Side-chain replacements in a minibinder against Archaeoglobus translin

The binder covered a largely helical surface of Archaeoglobus translin, where exposed leucine, methionine, isoleucine and tyrosine side chains lay among charged and polar ones. Nothing was measured in a laboratory: all structures and outcomes were computational predictions.

Target sequence: MRIEDCRVRLEELERAREELLKLSRELRILASKAIVAIHEDKFELADENIMKGAEIIARLREFQRFPEIFSITLEPMQEFAEAIFFEKAVKGDFDFSMDFEISHSAFITGLADAIGELRRFALSKMISNELEKAEEILGIMERIYSELLSFASFPDKLVPNLRQKLDVARAGIERTKSDLLTAKLYASLDRNR

Starting binder sequence: MTKKQERESAYMNKALAIIFAAGGNASPETRKKIVKVFNEFADSDIDDEVFDSFIEKVLEILQ

In silico complex, binder last:
Amino acid sequence: MRIEDCRVRLEELERAREELLKLSRELRILASKAIVAIHEDKFELADENIMKGAEIIARLREFQRFPEIFSITLEPMQEFAEAIFFEKAVKGDFDFSMDFEISHSAFITGLADAIGELRRFALSKMISNELEKAEEILGIMERIYSELLSFASFPDKLVPNLRQKLDVARAGIERTKSDLLTAKLYASLDRNR
Amino acid sequence: MTKKQERESAYMNKALAIIFAAGGNASPETRKKIVKVFNEFADSDIDDEVFDSFIEKVLEILQ
């Protein structure tokens, strides 16, 4: 290895990093738009954004030959996984799988983060007086939490912040249970006057 | 939880309590409007100003 070999590689890394940041921003925007669409019950729009995000994932895989910078993709992949798993959960699809490869930690932490979006979805259904749907979503939150609990034994370096995310998820589940009981109480009072 | 997260959680709990108590008579169309405003609130950086704005919007919808 010579000094000029270092210049050539670092210039290549610089160009690759700029493109990776651009793709990562696009993926984050698509994930965010999909999540918003799901909360608005606009599933065709959510699917459109997820499809575009899958194309970005395919392009991100080309950067695996740059291990020095590939960690830039972890949070965008996590956010995209969150969107996919959130949609699957609200549609009643409990096969939390995908047809493409992402970082294993991003898969798991994205699924954990989906519990937070499921809480928001359940709250919206309580506000809409769709209490049976809200209760169904609460059950899904509990199922995901249970499946992820055993992953908390992995070192934080391998699955960043999972323990904290599961603590947040458990607190969110507990609050959602309380919110559902409150919503049911007020619905009962309105009927009985 | 951080102090910011605790504050946002407290505002969220207050928002839901108000909606559940005040919205019981609301029509499906009115509830749909409240859901839209609620989702915007939930997606924001919740502070005193954002919470007050949210409450004003809900009260306007409910009148």

The binder had 63 residues, so all higher residue numbers belong to the target. Its first helix placed Leu16, Ile19, Phe20 and Ala21 on the hydrophobic patch. Its second gathered Arg31, Ile34, Val35 and Phe38 around target Ile127 and formed a salt bridge from Asp43 to target Arg120. Each trial modified the best design so far, called the baseline.

Trial 1 introduced Q5E/F20L/A22L in the first helix. Phe20 had rested against target Met126, Thr182, Ala183 and Tyr186, while Gln5 and Ala22 had no consistent contacts. The bottom line was greatly improved predicted binding, and the variant became the baseline. Leu20 kept those partners except Met126, Glu5 grazed Gln164, and Leu22 stayed off the target. Binder Asn13 gained a hydrogen bond to Arg119. A smaller residue at position 20 may have let the helix settle better, but no replacement was tested alone.

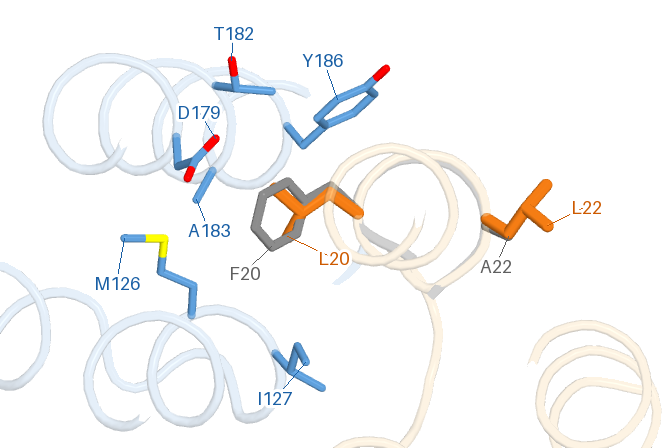
F20L and A22L, with old side chains in gray, new ones in orange, and target residues including Met126, Thr182, Ala183 and Tyr186 in blue. In every panel, a dashed line is a polar contact in that particular model; the text counts only contacts that most of the models share.

Trial 2 made N13S, shortening a first-helix residue that hydrogen-bonded to target Arg119 and lay against Arg175. Relative to the baseline, it raised predicted affinity and was kept. Ser13 bonded to both Arg119 and Asp179, and binder Ser9 also engaged Arg119. A compact hydroxyl, able to donate and accept hydrogen bonds, probably suited the space between these opposite charges.

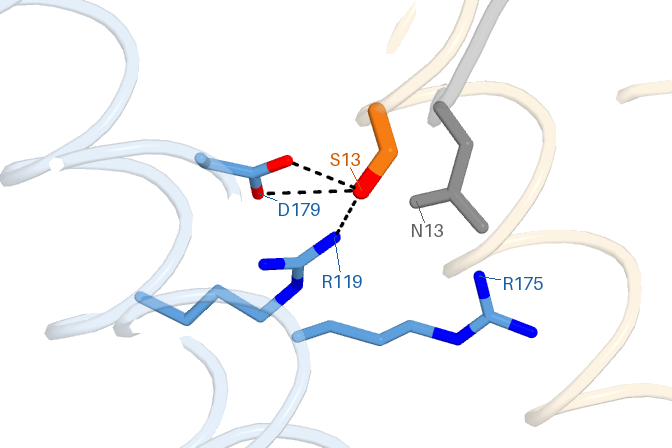
N13S with target Arg119, Arg175 and Asp179.

Trial 3 tested I19R, where the first helix met target Ile127. Bearing this replacement, the binder was predicted to bind far less strongly. Arg19 still reached Ile127, but binder Arg31 lost its hydrogen bond to that residue's backbone. A charged group likely fitted poorly in this hydrophobic cluster.

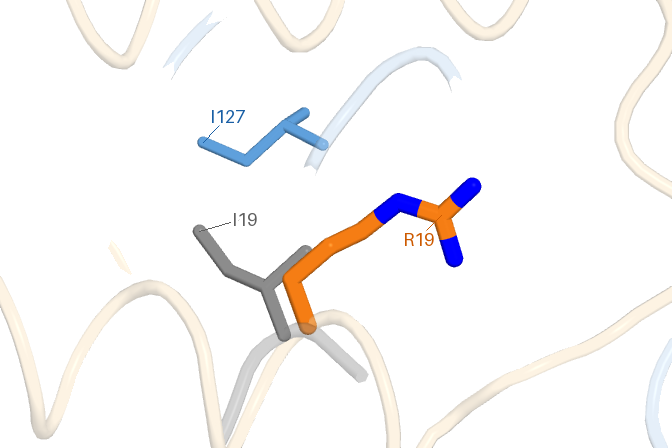
I19R with target Ile127.

Trial 4 made M12Q, at a first-helix methionine lying against target Arg120 and Leu123. As far as predicted binding went, it was neutral, and Met12 stayed. Gln12 only brushed Arg119 and Leu123, suggesting that the methionine's packing was dispensable.

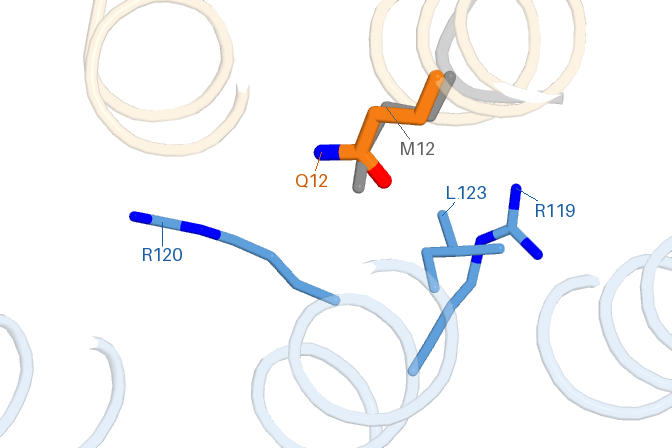
M12Q with target Arg119, Arg120 and Leu123.

Trial 5 combined N25Y/F38W. Loop residue Asn25 had grazed target Asn192, and Phe38 had contacted Leu123 and Ile127. On balance, predicted binding was unaffected, and neither was kept. Tyr25 remained peripheral. Trp38 added contact with Ser124 and a hydrogen bond to the Arg120 backbone, but binder Asn39 lost its hold on Arg120, possibly cancelling any gain.

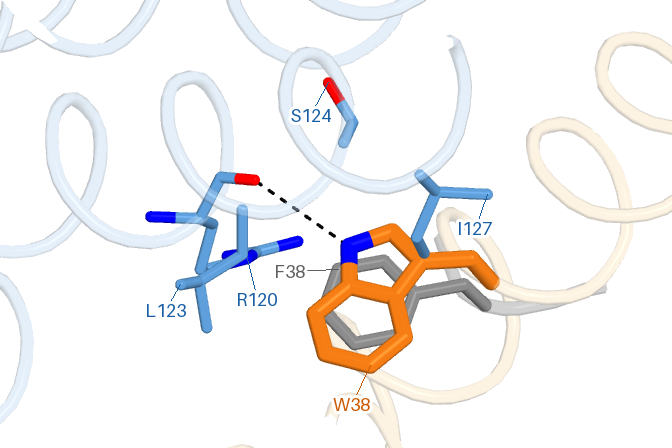
F38W with target Arg120, Leu123, Ser124 and Ile127.

Trial 6 introduced T2S/E5L/A10S near the binder's amino terminus. Glu5 had leaned on target Val168, while Thr2 skimmed Gln164 and Val168, and Ala10 skimmed Arg175. The set left predicted affinity at about baseline and was dropped. Leu5 still met Val168 and both serines made only slight contact, consistent with a tolerant edge of the interface.

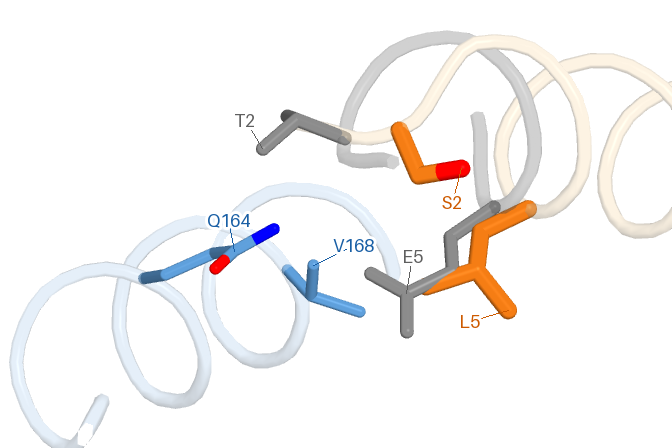
E5L and T2S with target Gln164 and Val168.

Trial 7 placed A17H at a first-helix position with no lasting target contact. With this replacement, the binder was expected to bind with about unchanged strength, so the baseline stood. His17 hydrogen-bonded to target Asp179 and touched Thr182. The cost of removing water from these polar groups may have offset the new bond.

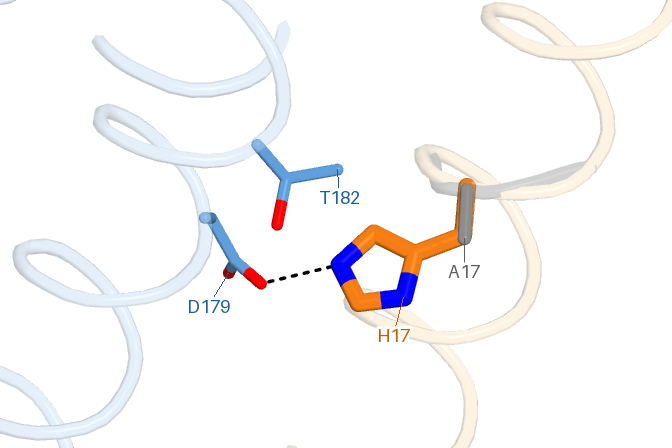
A17H with target Asp179 and Thr182.

Trial 8 paired S9L/A17H in the first helix. Ser9 had bonded to target Arg119 through both backbone and side chain, while Ala17 had no partner. For predicted binding, the pair was beneficial, and both were carried forward. Leu9 kept the backbone bond and lay against Arg119 and Ala171, His17 again met Asp179 and Thr182, and binder Met1 gained contact with Asp167. Since A17H alone had been neutral, leucine packing probably supplied the gain, although it may have needed His17.

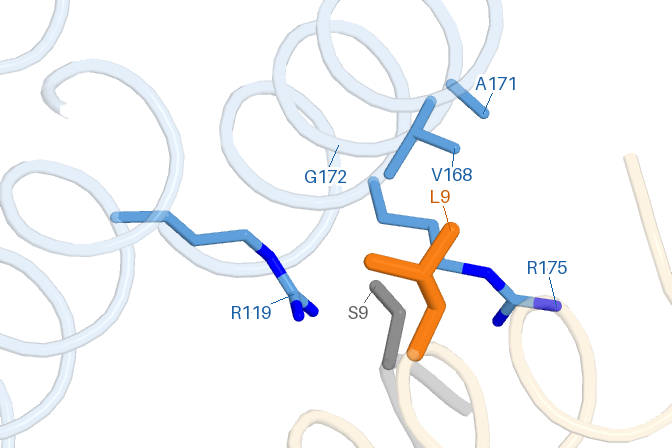
S9L with target Arg119, Val168, Ala171, Gly172 and Arg175.

Trial 9 made G24Y at a loop glycine that scarcely reached target Asp190. The net result was essentially unaltered predicted binding, and Gly24 stayed. Tyr24 spread over Tyr186, Leu189 and Asp190, while binder Met1 lost Asp167. Extra contact at this rim apparently offered little.

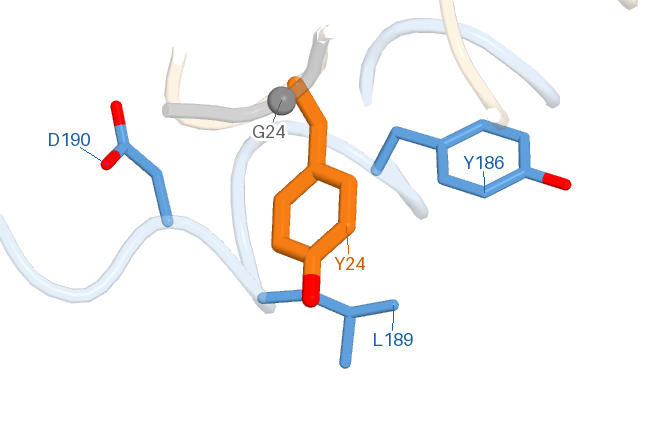
G24Y with target Tyr186, Leu189 and Asp190.

Trial 10 tested E6V/L16F in the first helix. Glu6 had brushed target Arg175, and Leu16 had sat against Met126 and Asp179. Compared with the baseline, the pair sharply lowered predicted affinity. Val6 made no stable contact. Phe16 added Leu123 and Ile127, but binder Ala21 came away from Tyr186. The ring may have wedged the helix out of position, though Val6 could also have contributed.

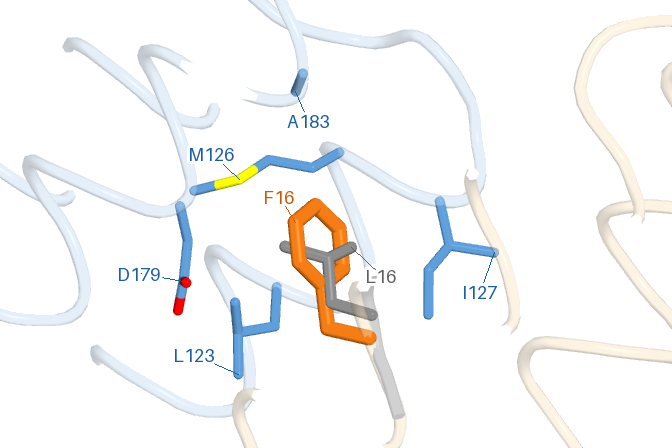
L16F with target Leu123, Met126, Ile127, Asp179 and Ala183.

Trial 11 introduced M1E/A42L. Terminal Met1 had covered target Asp167, Val168 and Ala171, and second-helix Ala42 had touched Arg120. Carrying both, the binder was predicted to bind less strongly. Glu1 merely grazed Gln164. Leu42 still met Arg120, but binder Asn39 lost part of its contact there. Repulsion between Glu1 and Asp167, or crowding near Arg120, could explain the decline.

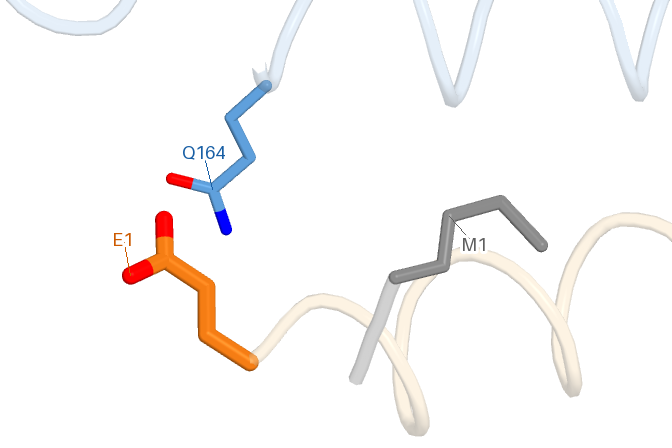
M1E with target Gln164, the old binder superimposed on the new pose.

Trial 12 altered both helices with L20P/F38T. Leu20 had contacted target Thr182, Ala183 and Tyr186, and Phe38 had contacted Leu123, Ser124 and Ile127. In terms of predicted binding, the pair was severely detrimental. The variant could not be placed reliably on the target, so its contacts were unknown. Proline may have distorted the first helix, and threonine may have left a cavity beside the second.

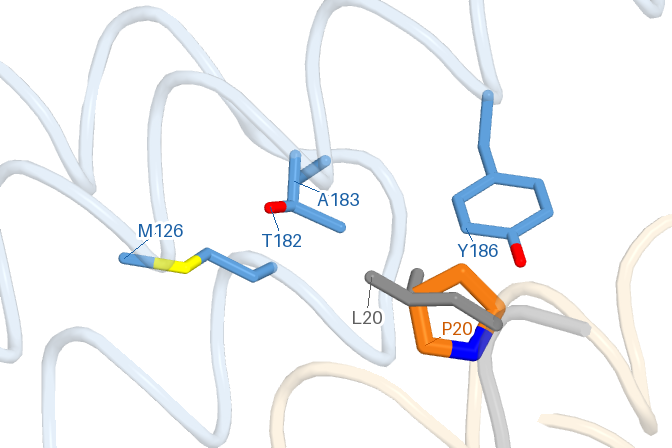
L20P superimposed on the earlier design's pose, with target Met126, Thr182, Ala183 and Tyr186.

Trial 13 made M1I/D43E, changing the residue on target Asp167, Val168 and Ala171 and the salt-bridge partner of Arg120. Overall, predicted binding was unaffected, and neither was adopted. Ile1 held only Val168, and Glu43 preserved the bridge. Conserving hydrophobicity and charge, respectively, seemed sufficient.

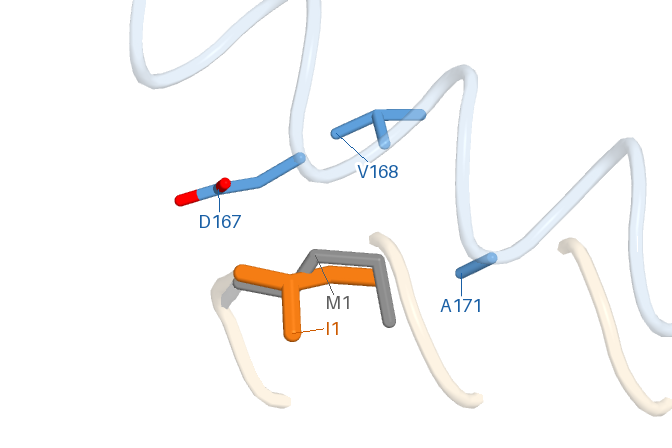
M1I with target Asp167, Val168 and Ala171.

Trial 14 combined L9Y/A10Q/V35T. Leu9 had rested on target Arg119 and Ala171, Ala10 had grazed Arg175, and Val35 had contacted Ser124 and Ile127. The set took predicted affinity far below baseline. Tyr9 added Val168 and Gly172, but binder Met1 and Glu5 lost contacts nearby. Gln10 remained marginal, and Thr35 only skimmed the target. Crowding by tyrosine and a hydroxyl beside Ile127 were both plausible causes.

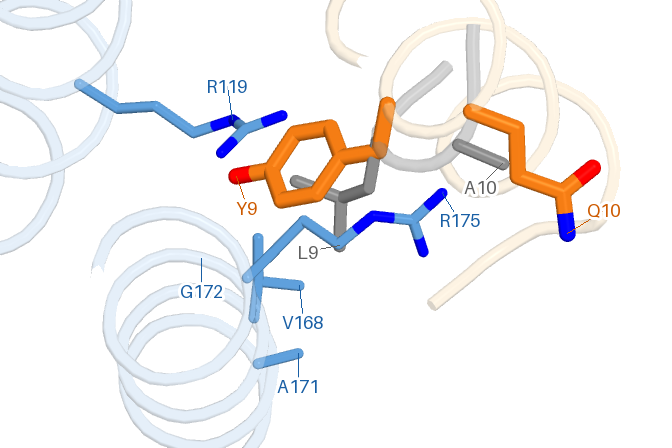
L9Y and A10Q with target Arg119, Val168, Ala171, Gly172 and Arg175.

Trial 15 tested H17Y/V35E/A42Q. His17 had engaged target Asp179 and Thr182, Val35 had met Ser124 and Ile127, and Ala42 had touched Arg120. With these replacements, the binder was expected to bind less strongly. Tyr17 kept both partners and Gln42 added hydrogen bonds to Arg120, but Glu35 and binder Ile34 no longer lay against Ile127. That lost hydrophobic contact was a likely cause, although V35E was not isolated.

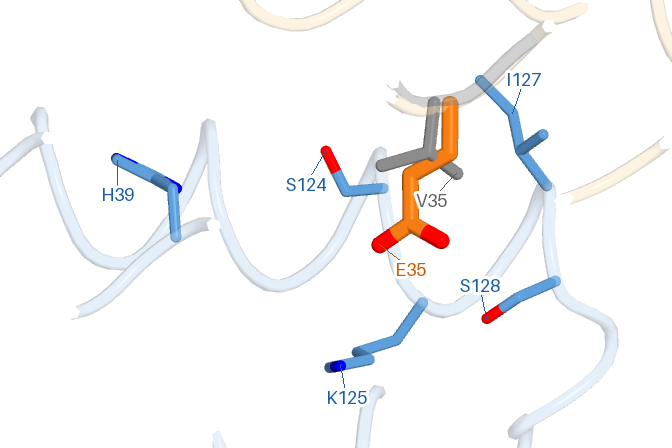
V35E with target His39, Ser124, Lys125, Ile127 and Ser128.

Trial 16 made E5Q, removing a charge from the first-helix residue against target Val168. As for predicted binding, the replacement was neutral and was not kept. Gln5 retained the contact, as leucine had, suggesting that charge mattered little there.

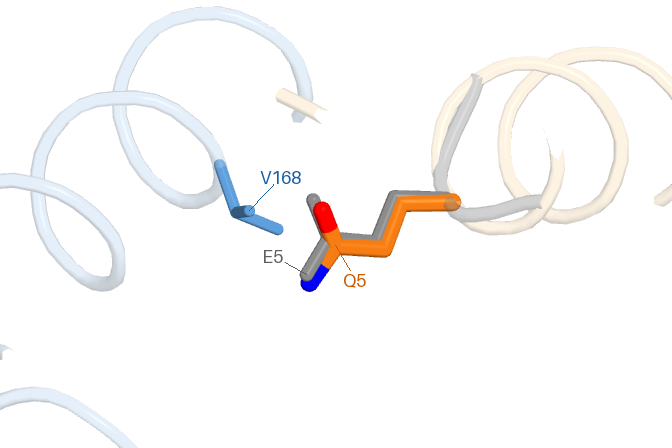
E5Q with target Val168.

Trial 17 made E6K, reversing a first-helix charge in slight contact with target Arg175. The upshot was no appreciable change in predicted binding, and Glu6 stayed. Lys6 had no persistent partner. The glutamate thus appeared dispensable, which made Phe16 the likelier cause of the loss in trial 10.

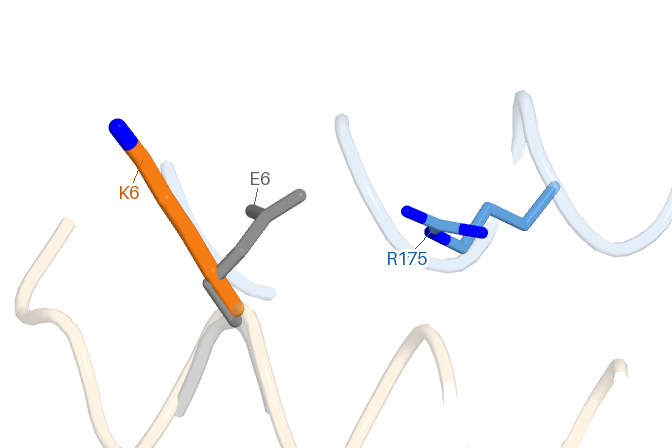
E6K with target Arg175.

The best design came from trial 8 and carried Q5E/S9L/N13S/A17H/F20L/A22L. Its interface was modelled with confidence, and it was predicted to bind far better than the starting binder.

Final binder sequence: MTKKEERELAYMSKALHIILALGGNASPETRKKIVKVFNEFADSDIDDEVFDSFIEKVLEILQ

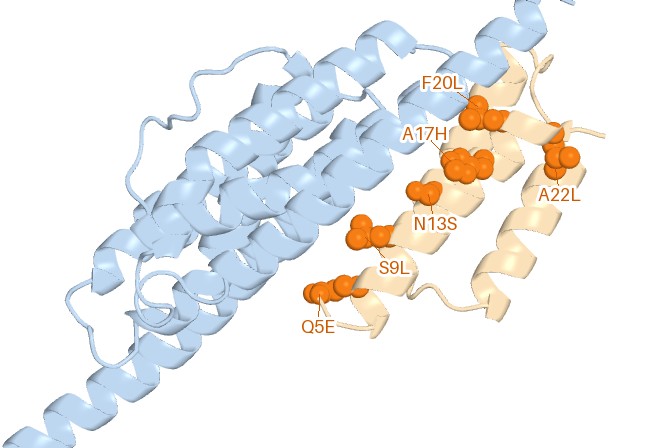
The final complex, with the target in pale blue, the binder in pale orange, and side chains that differ from the start as orange spheres.

The predictions favored a hydrophobic cluster around target Ile127, supplied by binder Ile19, Ile34, Val35 and an aromatic residue at 38, with Arg31 bonding to the target backbone. Along the first helix they favored leucine-sized side chains at 9, 16 and 20, and a small hydroxyl at 13 between target Arg119 and Asp179. His17 also reached Asp179 but gave no predicted gain alone. Binder Asn39, Ala42 and an acidic residue at 43 held target Arg120, and a hydrophobic residue at 1 covered Val168. Positions 5, 6, 12 and 24 tolerated change. The predictions argued most directly against arginine at 19. On the weaker evidence of combined replacements, they also disfavored polar residues at 35, aromatic rings at 9 or 16, proline at 20, threonine at 38, glutamate at 1 and larger residues at 42.